Client: A tryptophan on one of the target's helices sits in the binding site. The target is an HPF/RaiA family ribosome-associated protein from Aromatoleum, possibly just one domain of it: MEVLVEAPRRTASRLSKAIHARLRFALRRLGWLVPRAVVRLSEVERDAGDAGKRCEVRLNVVGTGDVVVAATSRDWLQSIDDALRSAARRLERKYRRVYAG

The starting binder is a nanobody, numbered sequentially along its chain: EVQLVESGGGLVQAGGSLRLSCVASGITLEYSANAWYRQPPGNERDWVATIRNSIRLYADSVKGRFTVSRDNAKNTLYLQMNSLEPEDTATYYCWDNDADIWGQGTLVTVSS

Here is the predicted structure of the unmutated complex.
């Protein structure tokens, strides 16, 4: 699986290793169906008191359309974990429909 | 010391064939998923083919021309490349899912 992290330079440098490890764990069962994953981090403005750290995950899945999910939190690792959990669930559903008859 | 070692790359004329090999040591390829990727000069690494058990998956650009296979007794992954085109010029890498490791790559150059 080819993994691309798109983020502001300092954030990417600080979090890249953690993103790779968490992505690998989240997709440990079905990641072999995912030739490419893109994790995009961005800061967003929210209402007062809300977190503004958004993680978008795009999985390129062999033989089908992409899985695209996003999550936002006050903390980068929380938004990453939330997005990865959503991506893994969507990949699992897609697998059951297409490959696990 | 876990490693994958690719071989079989070289210079070939368009329309020609090559067979790439990837020998694994320190891990067992059986029951894992294995893949070939390629990186054209100055470009991102692209997926080529995946094998897991009896399942073989191919990128659209190589279907009908490339065949992925595995000899479990030799712990070796293969890529048979036929009808090679200049667009197939790249460094080819093998990958093992269970260990999440890459080989060093083998260069394939297809001349017109």
């Amino acid at each position: 699986m080819e993994v691309l992290v798109e983020a502001p330079r300092r954030t990417a440098s600080r979090l890249s290793k953690a993103i790779h490890a968490r992505l690998r764990f989240a997709l440990r069962r079905l990641g072999w169906l995912v030739p490419r994953a893109v994790v995009r981090l961005s800061e967003v403005e929210r209402d007062a008191g809300d977190a503004g750290k958004r993680c978008e995950v795009r999985l390129n899945v062999v033989g089908t359309g992409d899985v695209v999910v996003a999550a936002t939190s006050r903390d980068w690792l929380q938004s990453i974990d939330d997005a990865l959990r959503s991506a893994a669930r969507r990949l699992e559903r897609k697998y059951r429909r297409v490959y696990a008859g | 010391e876990v490693q994958l070692v690719e071989s079989g790359g070289g210079l070939v004329q368009a329309g020609g064939s090559l067979r790439l090999s990837c020998v694994a040591s320190g891990i067992t390829l059986e029951y894992s998923a294995n893949a070939w990727y390629r990186q054209p000069p100055g470009n991102e690494r692209d997926w080529v083919a995946t094998i897991r058990n009896s399942i073989r998956l191919y990128a659209d650009s190589v279907k009908g021309r490339f065949t992925v296979s595995r000899d479990n007794a030799k712990n070796t992954l293969y890529l048979q490349m036929n009808s090679l085109e200049p667009e197939d010029t790249a460094t080819y890498y093998c990958w093992d899912n269970d260990a999440d490791i890459w080989g060093q790559g083998t260069l394939v150059t297809v001349s017109s």

How does it meet the site?

Consultant: All structures and outcomes here are computed, and none has been checked by experiment. That tryptophan, target W32, touches the binder's CDR1 and CDR2. CDR3 meets target R24, while the framework reaches M1, E2, P35, R36 and V62. Each step modifies the incumbent, the best design so far.

Client: In CDR3, N97 hydrogen-bonds through its backbone to target R24, and D100 rests against that arginine. Is binding diminished with N97->Q and D100->E?

Consultant: Yes, the prediction is greatly diminished, with no reliable pose. Both side chains lengthen, which may crowd R24, but neither can be blamed individually.

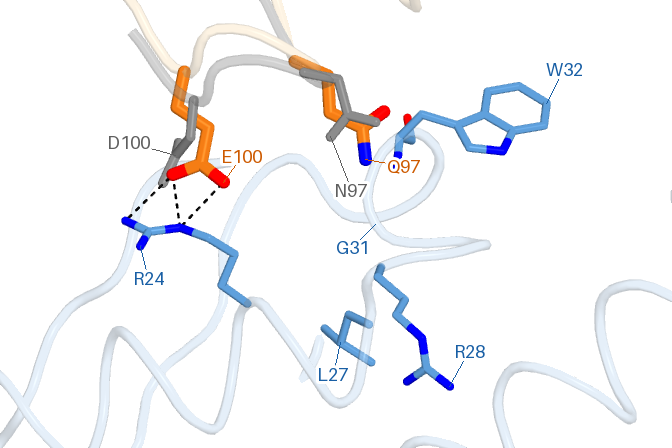
N97->Q and D100->E near target R24 and W32, with old side chains gray, new ones orange and target residues blue. Here and below, any dashes link polar atoms that lie close in one sampled model; the text goes by what most predictions agree on, which may be fewer bonds.

Client: A33 in CDR1 touches target W32. Does A33->R, together with N97->Y beside target R24, improve or spoil binding?

Consultant: It spoils predicted binding badly, leaving no trustworthy placement. Either bulky newcomer could be responsible.

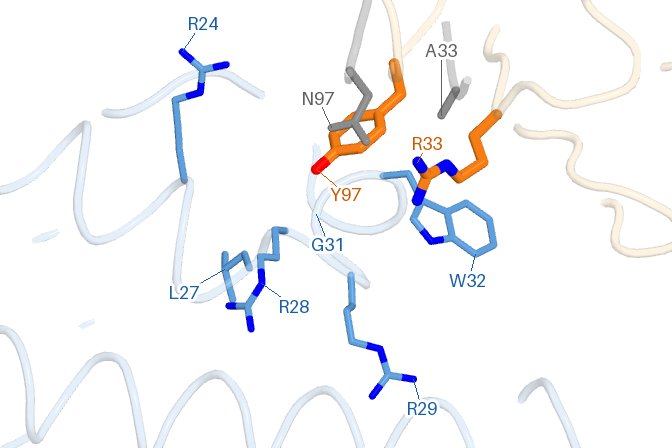
A33->R and N97->Y with target R24, R28 and W32.

Client: Does A33->L alone, at that W32 contact, strengthen the hold?

Consultant: No, modelled binding gets much weaker, and the pose is uncertain. Even a hydrophobic replacement fares poorly, suggesting that W32 leaves room for little beyond a methyl group.

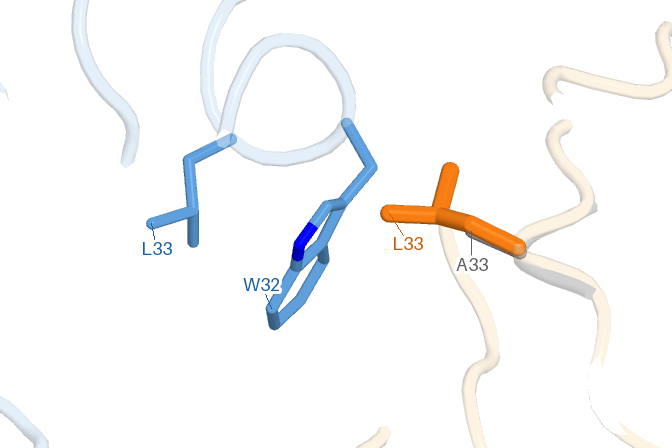
A33->L laid onto the earlier design's pose, beside target W32 and L33.

Client: L57 in CDR2 contacts target V62. Is binding diminished with L57->F?

Consultant: No, it is predicted to be enhanced, and this becomes the incumbent. The ring keeps V62 and reaches target W32 and L33. A hydrophobic group plausibly suits this patch, though the added reach may not be why it helps.

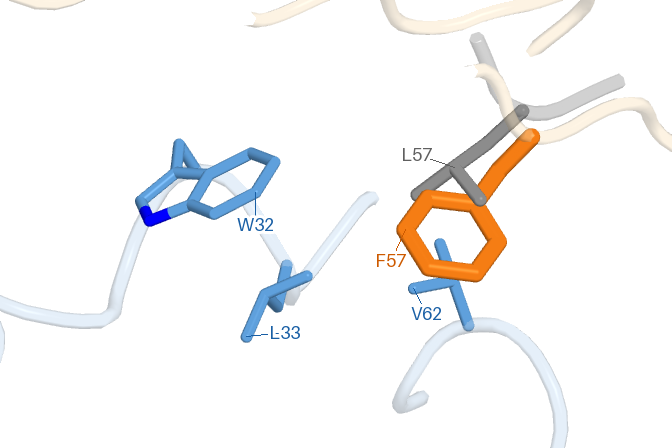
L57->F with target W32, L33 and V62.

Client: In CDR3, W95 touches target M1, while N97 now hydrogen-bonds to R24 and leans on W32. Do W95->Y and N97->D improve or spoil binding?

Consultant: They improve it in the model, and both carry forward. Y95 keeps the M1 contact and hydrogen-bonds to M1's backbone and to R24. D97 also bonds to M1's backbone, retaining W32 and its own backbone bond to R24. Binder W102 picks up target E2, while binder Y37 loses its bond to M1. Better polar pairing may explain the gain, but neither substitution is isolated.

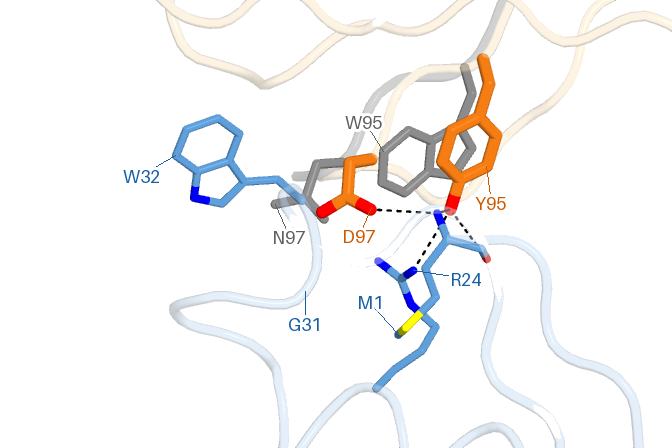
W95->Y and N97->D with target M1, R24 and W32.

Client: F57 now lies against target W32, L33, V62 and Y99. Does F57->V strengthen the hold?

Consultant: No, predicted binding stays roughly where it was, and F57 remains. Valine touches only V62, so the contacts alone do not explain why it does as well as phenylalanine.

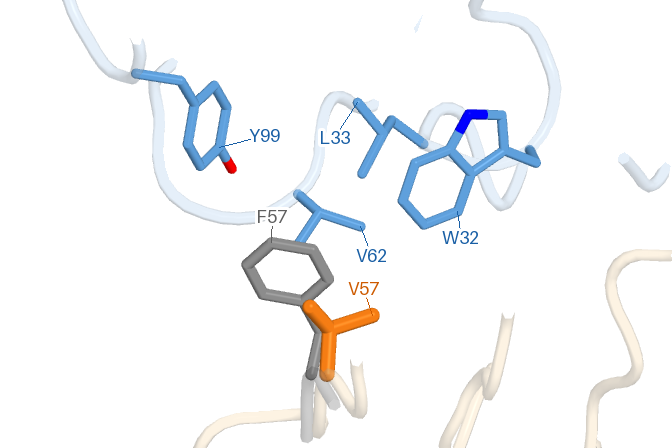
F57->V with target W32, L33, V62 and Y99.

Client: R52 in CDR2 lies against target W32. Is binding diminished with R52->S?

Consultant: Yes, sharply, according to the prediction. Serine still touches W32, so the contacts give no clear cause. A long, positively charged side chain may cover the aromatic ring in a way serine cannot.

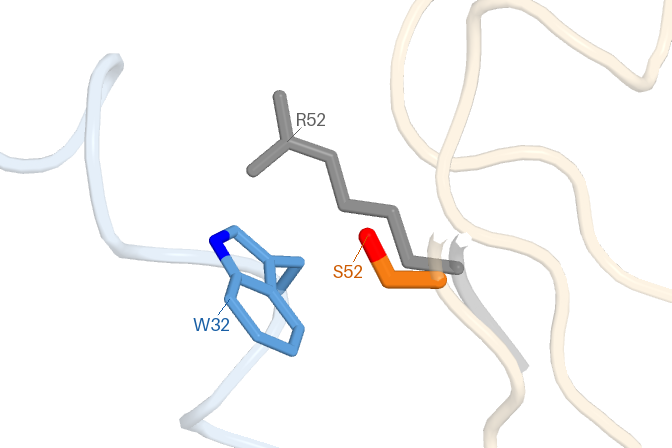
R52->S beside target W32.

Client: Does F57->E, against target W32, L33, V62 and Y99, improve or spoil binding?

Consultant: It is expected to spoil it severely, and no dependable pose emerges. Burying a carboxylate among these hydrophobic side chains probably strips away its water without supplying a partner.

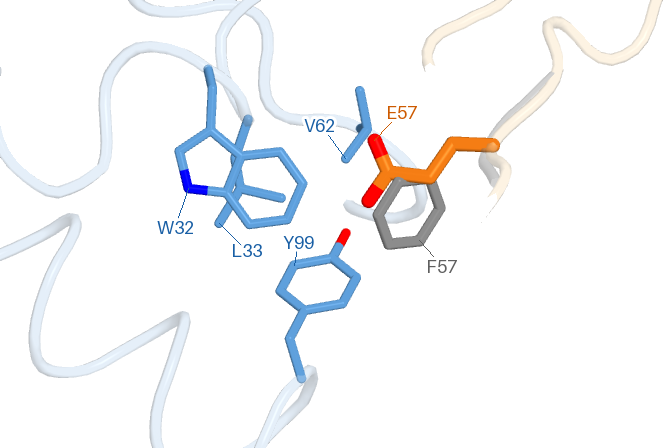
F57->E laid onto the earlier design's pose, with target W32, L33, V62 and Y99.

Client: R52 touches target W32, and Y95 bridges target M1 and R24. Do R52->Y and Y95->V strengthen the hold?

Consultant: No, computed binding gets far weaker, without a convincing pose. Valine cannot make tyrosine's side-chain hydrogen bonds, and position 52 loses its charge. Either could matter.

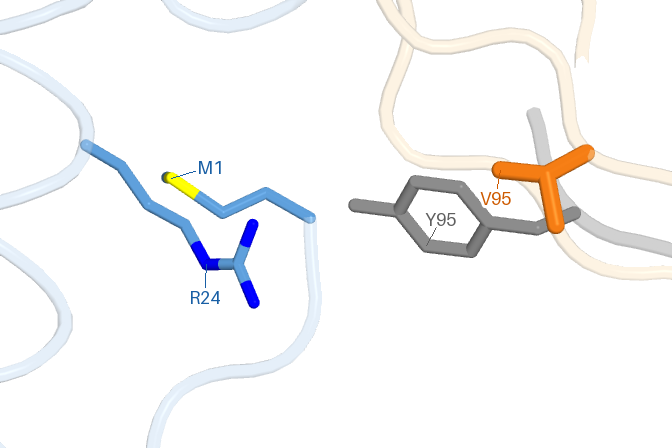
Y95->V with target M1 and R24.

Client: D100 now hydrogen-bonds to target H20, and both touches R24 and forms a salt bridge with it. Is binding diminished with D100->N?

Consultant: No, it is essentially undiminished in the prediction, and the incumbent keeps D100. Asparagine still rests on R24 but loses both polar links, so the charge seems dispensable when the shape is preserved.

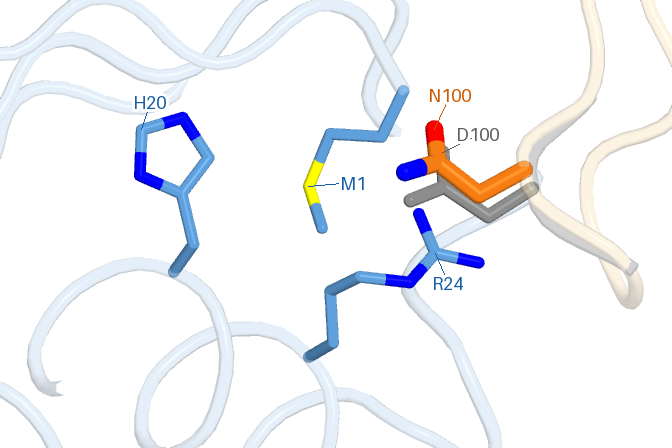
D100->N with target M1, H20 and R24.

Client: Does F57->W, on the patch of target W32, L33, V62 and Y99, improve or spoil binding?

Consultant: It tends to spoil the modelled binding. Tryptophan keeps W32 and V62 but misses L33 and Y99. Binder D46 and D97 gain salt bridges to target R36 and R24 respectively, while D97 loses its bond to M1. The larger ring may fit awkwardly and shift the interface.

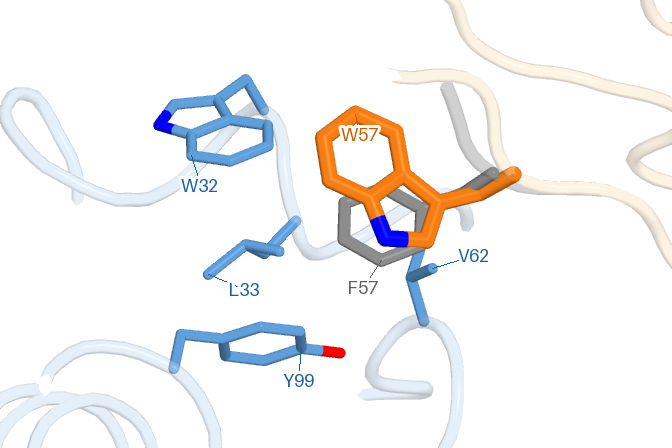
F57->W with target W32, L33, V62 and Y99.

Client: D97 bonds to target M1's backbone, touches W32 and uses its own backbone to bond to R24. Does D97->W strengthen the hold?

Consultant: Yes, it strengthens predicted binding, giving a new incumbent. W97 preserves the backbone bond to R24 and spreads across target M1, R24, G31 and W32. That broad packing probably outweighs losing the M1 hydrogen bond and binder W102's contact with target E2.

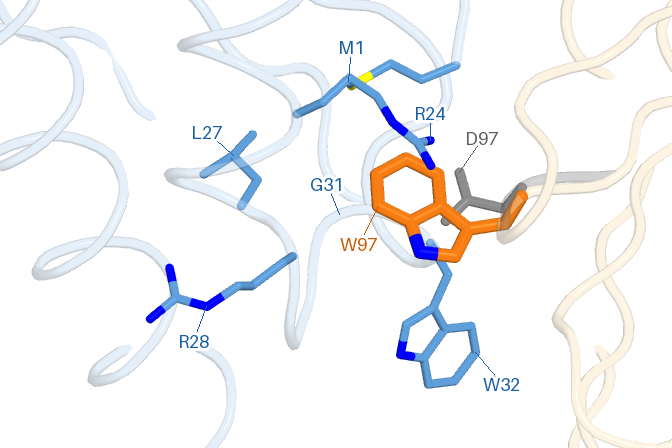
D97->W with target M1, R24, G31 and W32.

Client: Is binding diminished with R52->K, where the arginine meets target W32?

Consultant: No, it is predicted to be about the same, so R52 stays. Lysine also lies against W32. Given serine's result, length, positive charge or both seem to count.

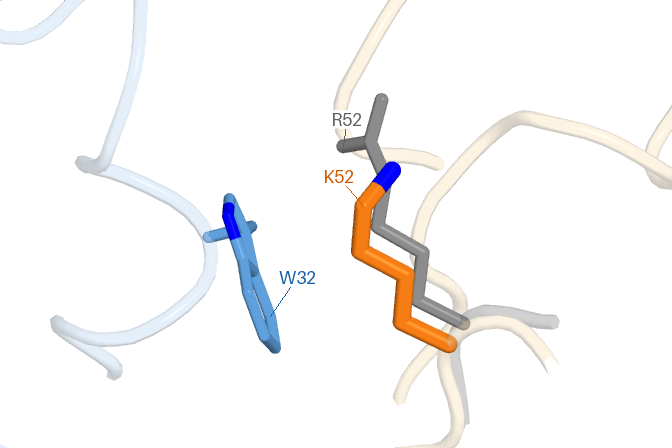
R52->K beside target W32.

Client: Does D100->Q, replacing the partner of target H20 and R24, improve or spoil binding?

Consultant: The prediction is that it spoils it. Glutamine touches R24 without the polar links, and binder W97 trades its packing on R24 for target R28. Asparagine loses those links harmlessly, so the extra length is the likelier problem.

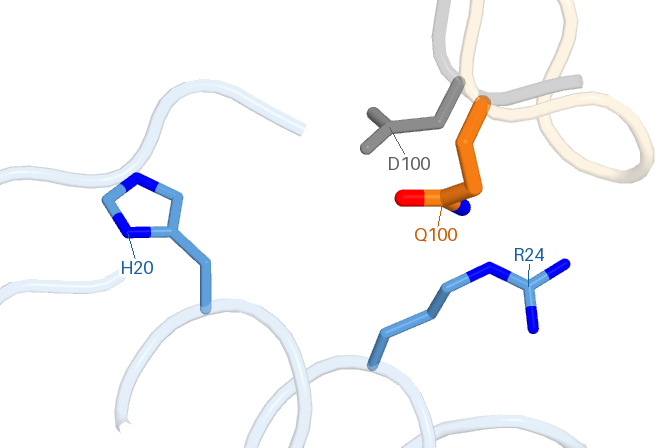
D100->Q with target H20 and R24.

Client: Does F57->Y strengthen the hold, where phenylalanine touches target W32, L33, V62 and Y99?

Consultant: No, computed binding barely moves, and F57 is retained. Tyrosine keeps those neighbours except L33. Its hydroxyl seems tolerated but finds no hydrogen-bond partner on the target.

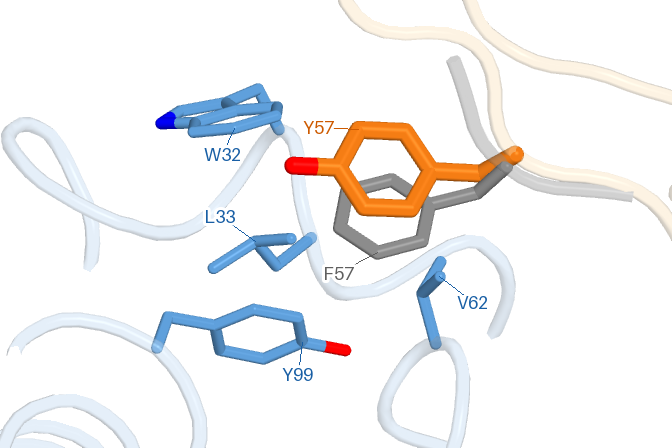
F57->Y with target W32, L33, V62 and Y99.

Client: W97 spans target M1, R24, G31 and W32. Is binding diminished with W97->H?

Consultant: Yes, predicted binding falls. Histidine keeps G31, W32 and the backbone bond to R24, and adds a hydrogen bond to W32's backbone. It no longer packs against M1 or R24, however, and the new bond apparently cannot make up for the smaller ring.

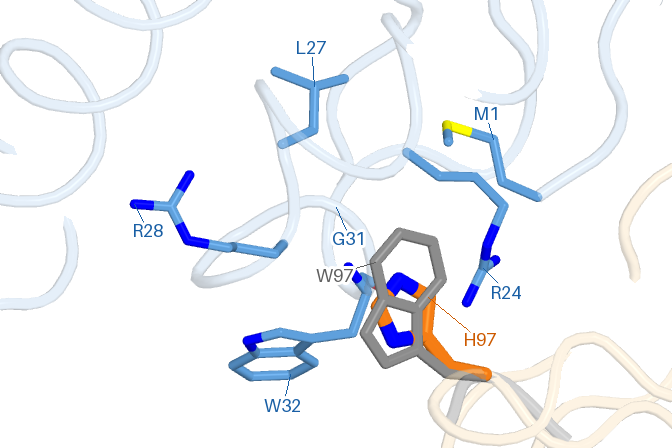
W97->H with target M1, R24, G31 and W32.

Client: Y95 rests on target M1 and hydrogen-bonds to its backbone and to R24. Does Y95->R improve or spoil binding?

Consultant: It spoils modelled binding heavily. Arginine loses those contacts and brings a positive charge close to target R24, probably causing repulsion. Binder Y37 shifts its packing from target P35 to E2, and D100 loses H20, although W97 gains a bond to target R28's backbone.

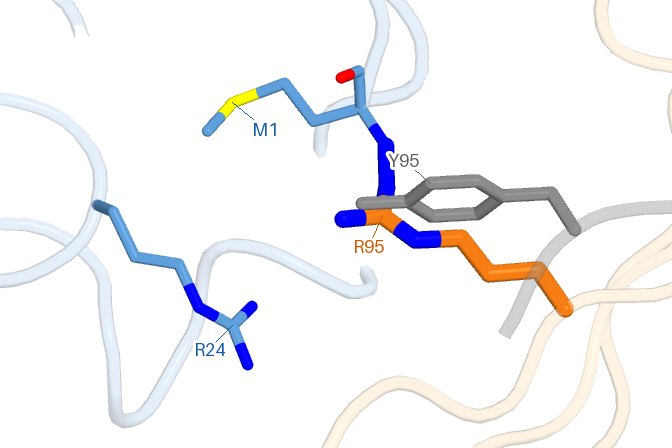
Y95->R with target M1 and R24.

Client: Which design comes out best overall?

Consultant: The one carrying L57->F, W95->Y and N97->W, the last reached by way of aspartate. Its interface is confidently modelled, and its predicted binding is far better than the starting design's: EVQLVESGGGLVQAGGSLRLSCVASGITLEYSANAWYRQPPGNERDWVATIRNSIRFYADSVKGRFTVSRDNAKNTLYLQMNSLEPEDTATYYCYDWDADIWGQGTLVTVSS

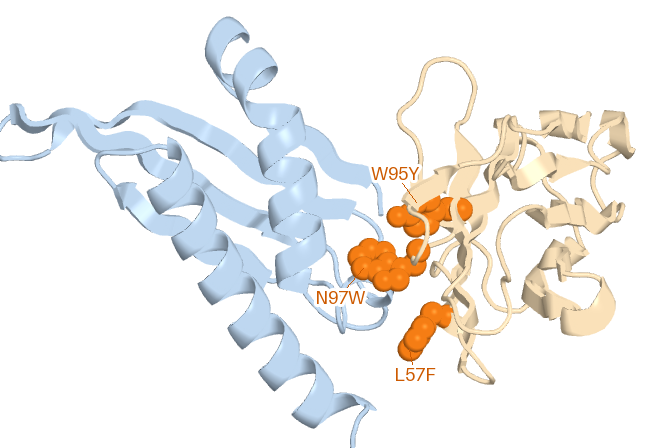
The whole final complex, target pale blue and binder pale orange, with side chains that differ from the start as orange spheres.

Client: What does this target want from a binder?

Consultant: The predictions favor surrounding target W32 with a tiny side chain at binder position 33, arginine or lysine at 52, and a broad tryptophan at 97 that also reaches target M1 and R24. At 57, facing target V62, phenylalanine, tyrosine and valine do about equally well, while leucine and tryptophan do less well.

Around target R24, they favor tyrosine at 95, linking it to M1, and a short aspartate or asparagine at 100. In the framework, Y37 and W47 lie against target P35 and E44 pairs with R36, though no step tests them.

They argue against bulk at 33, serine at 52, an acid at 57, a positive charge at 95, shrinking the ring at 97 and lengthening the side chain at 100.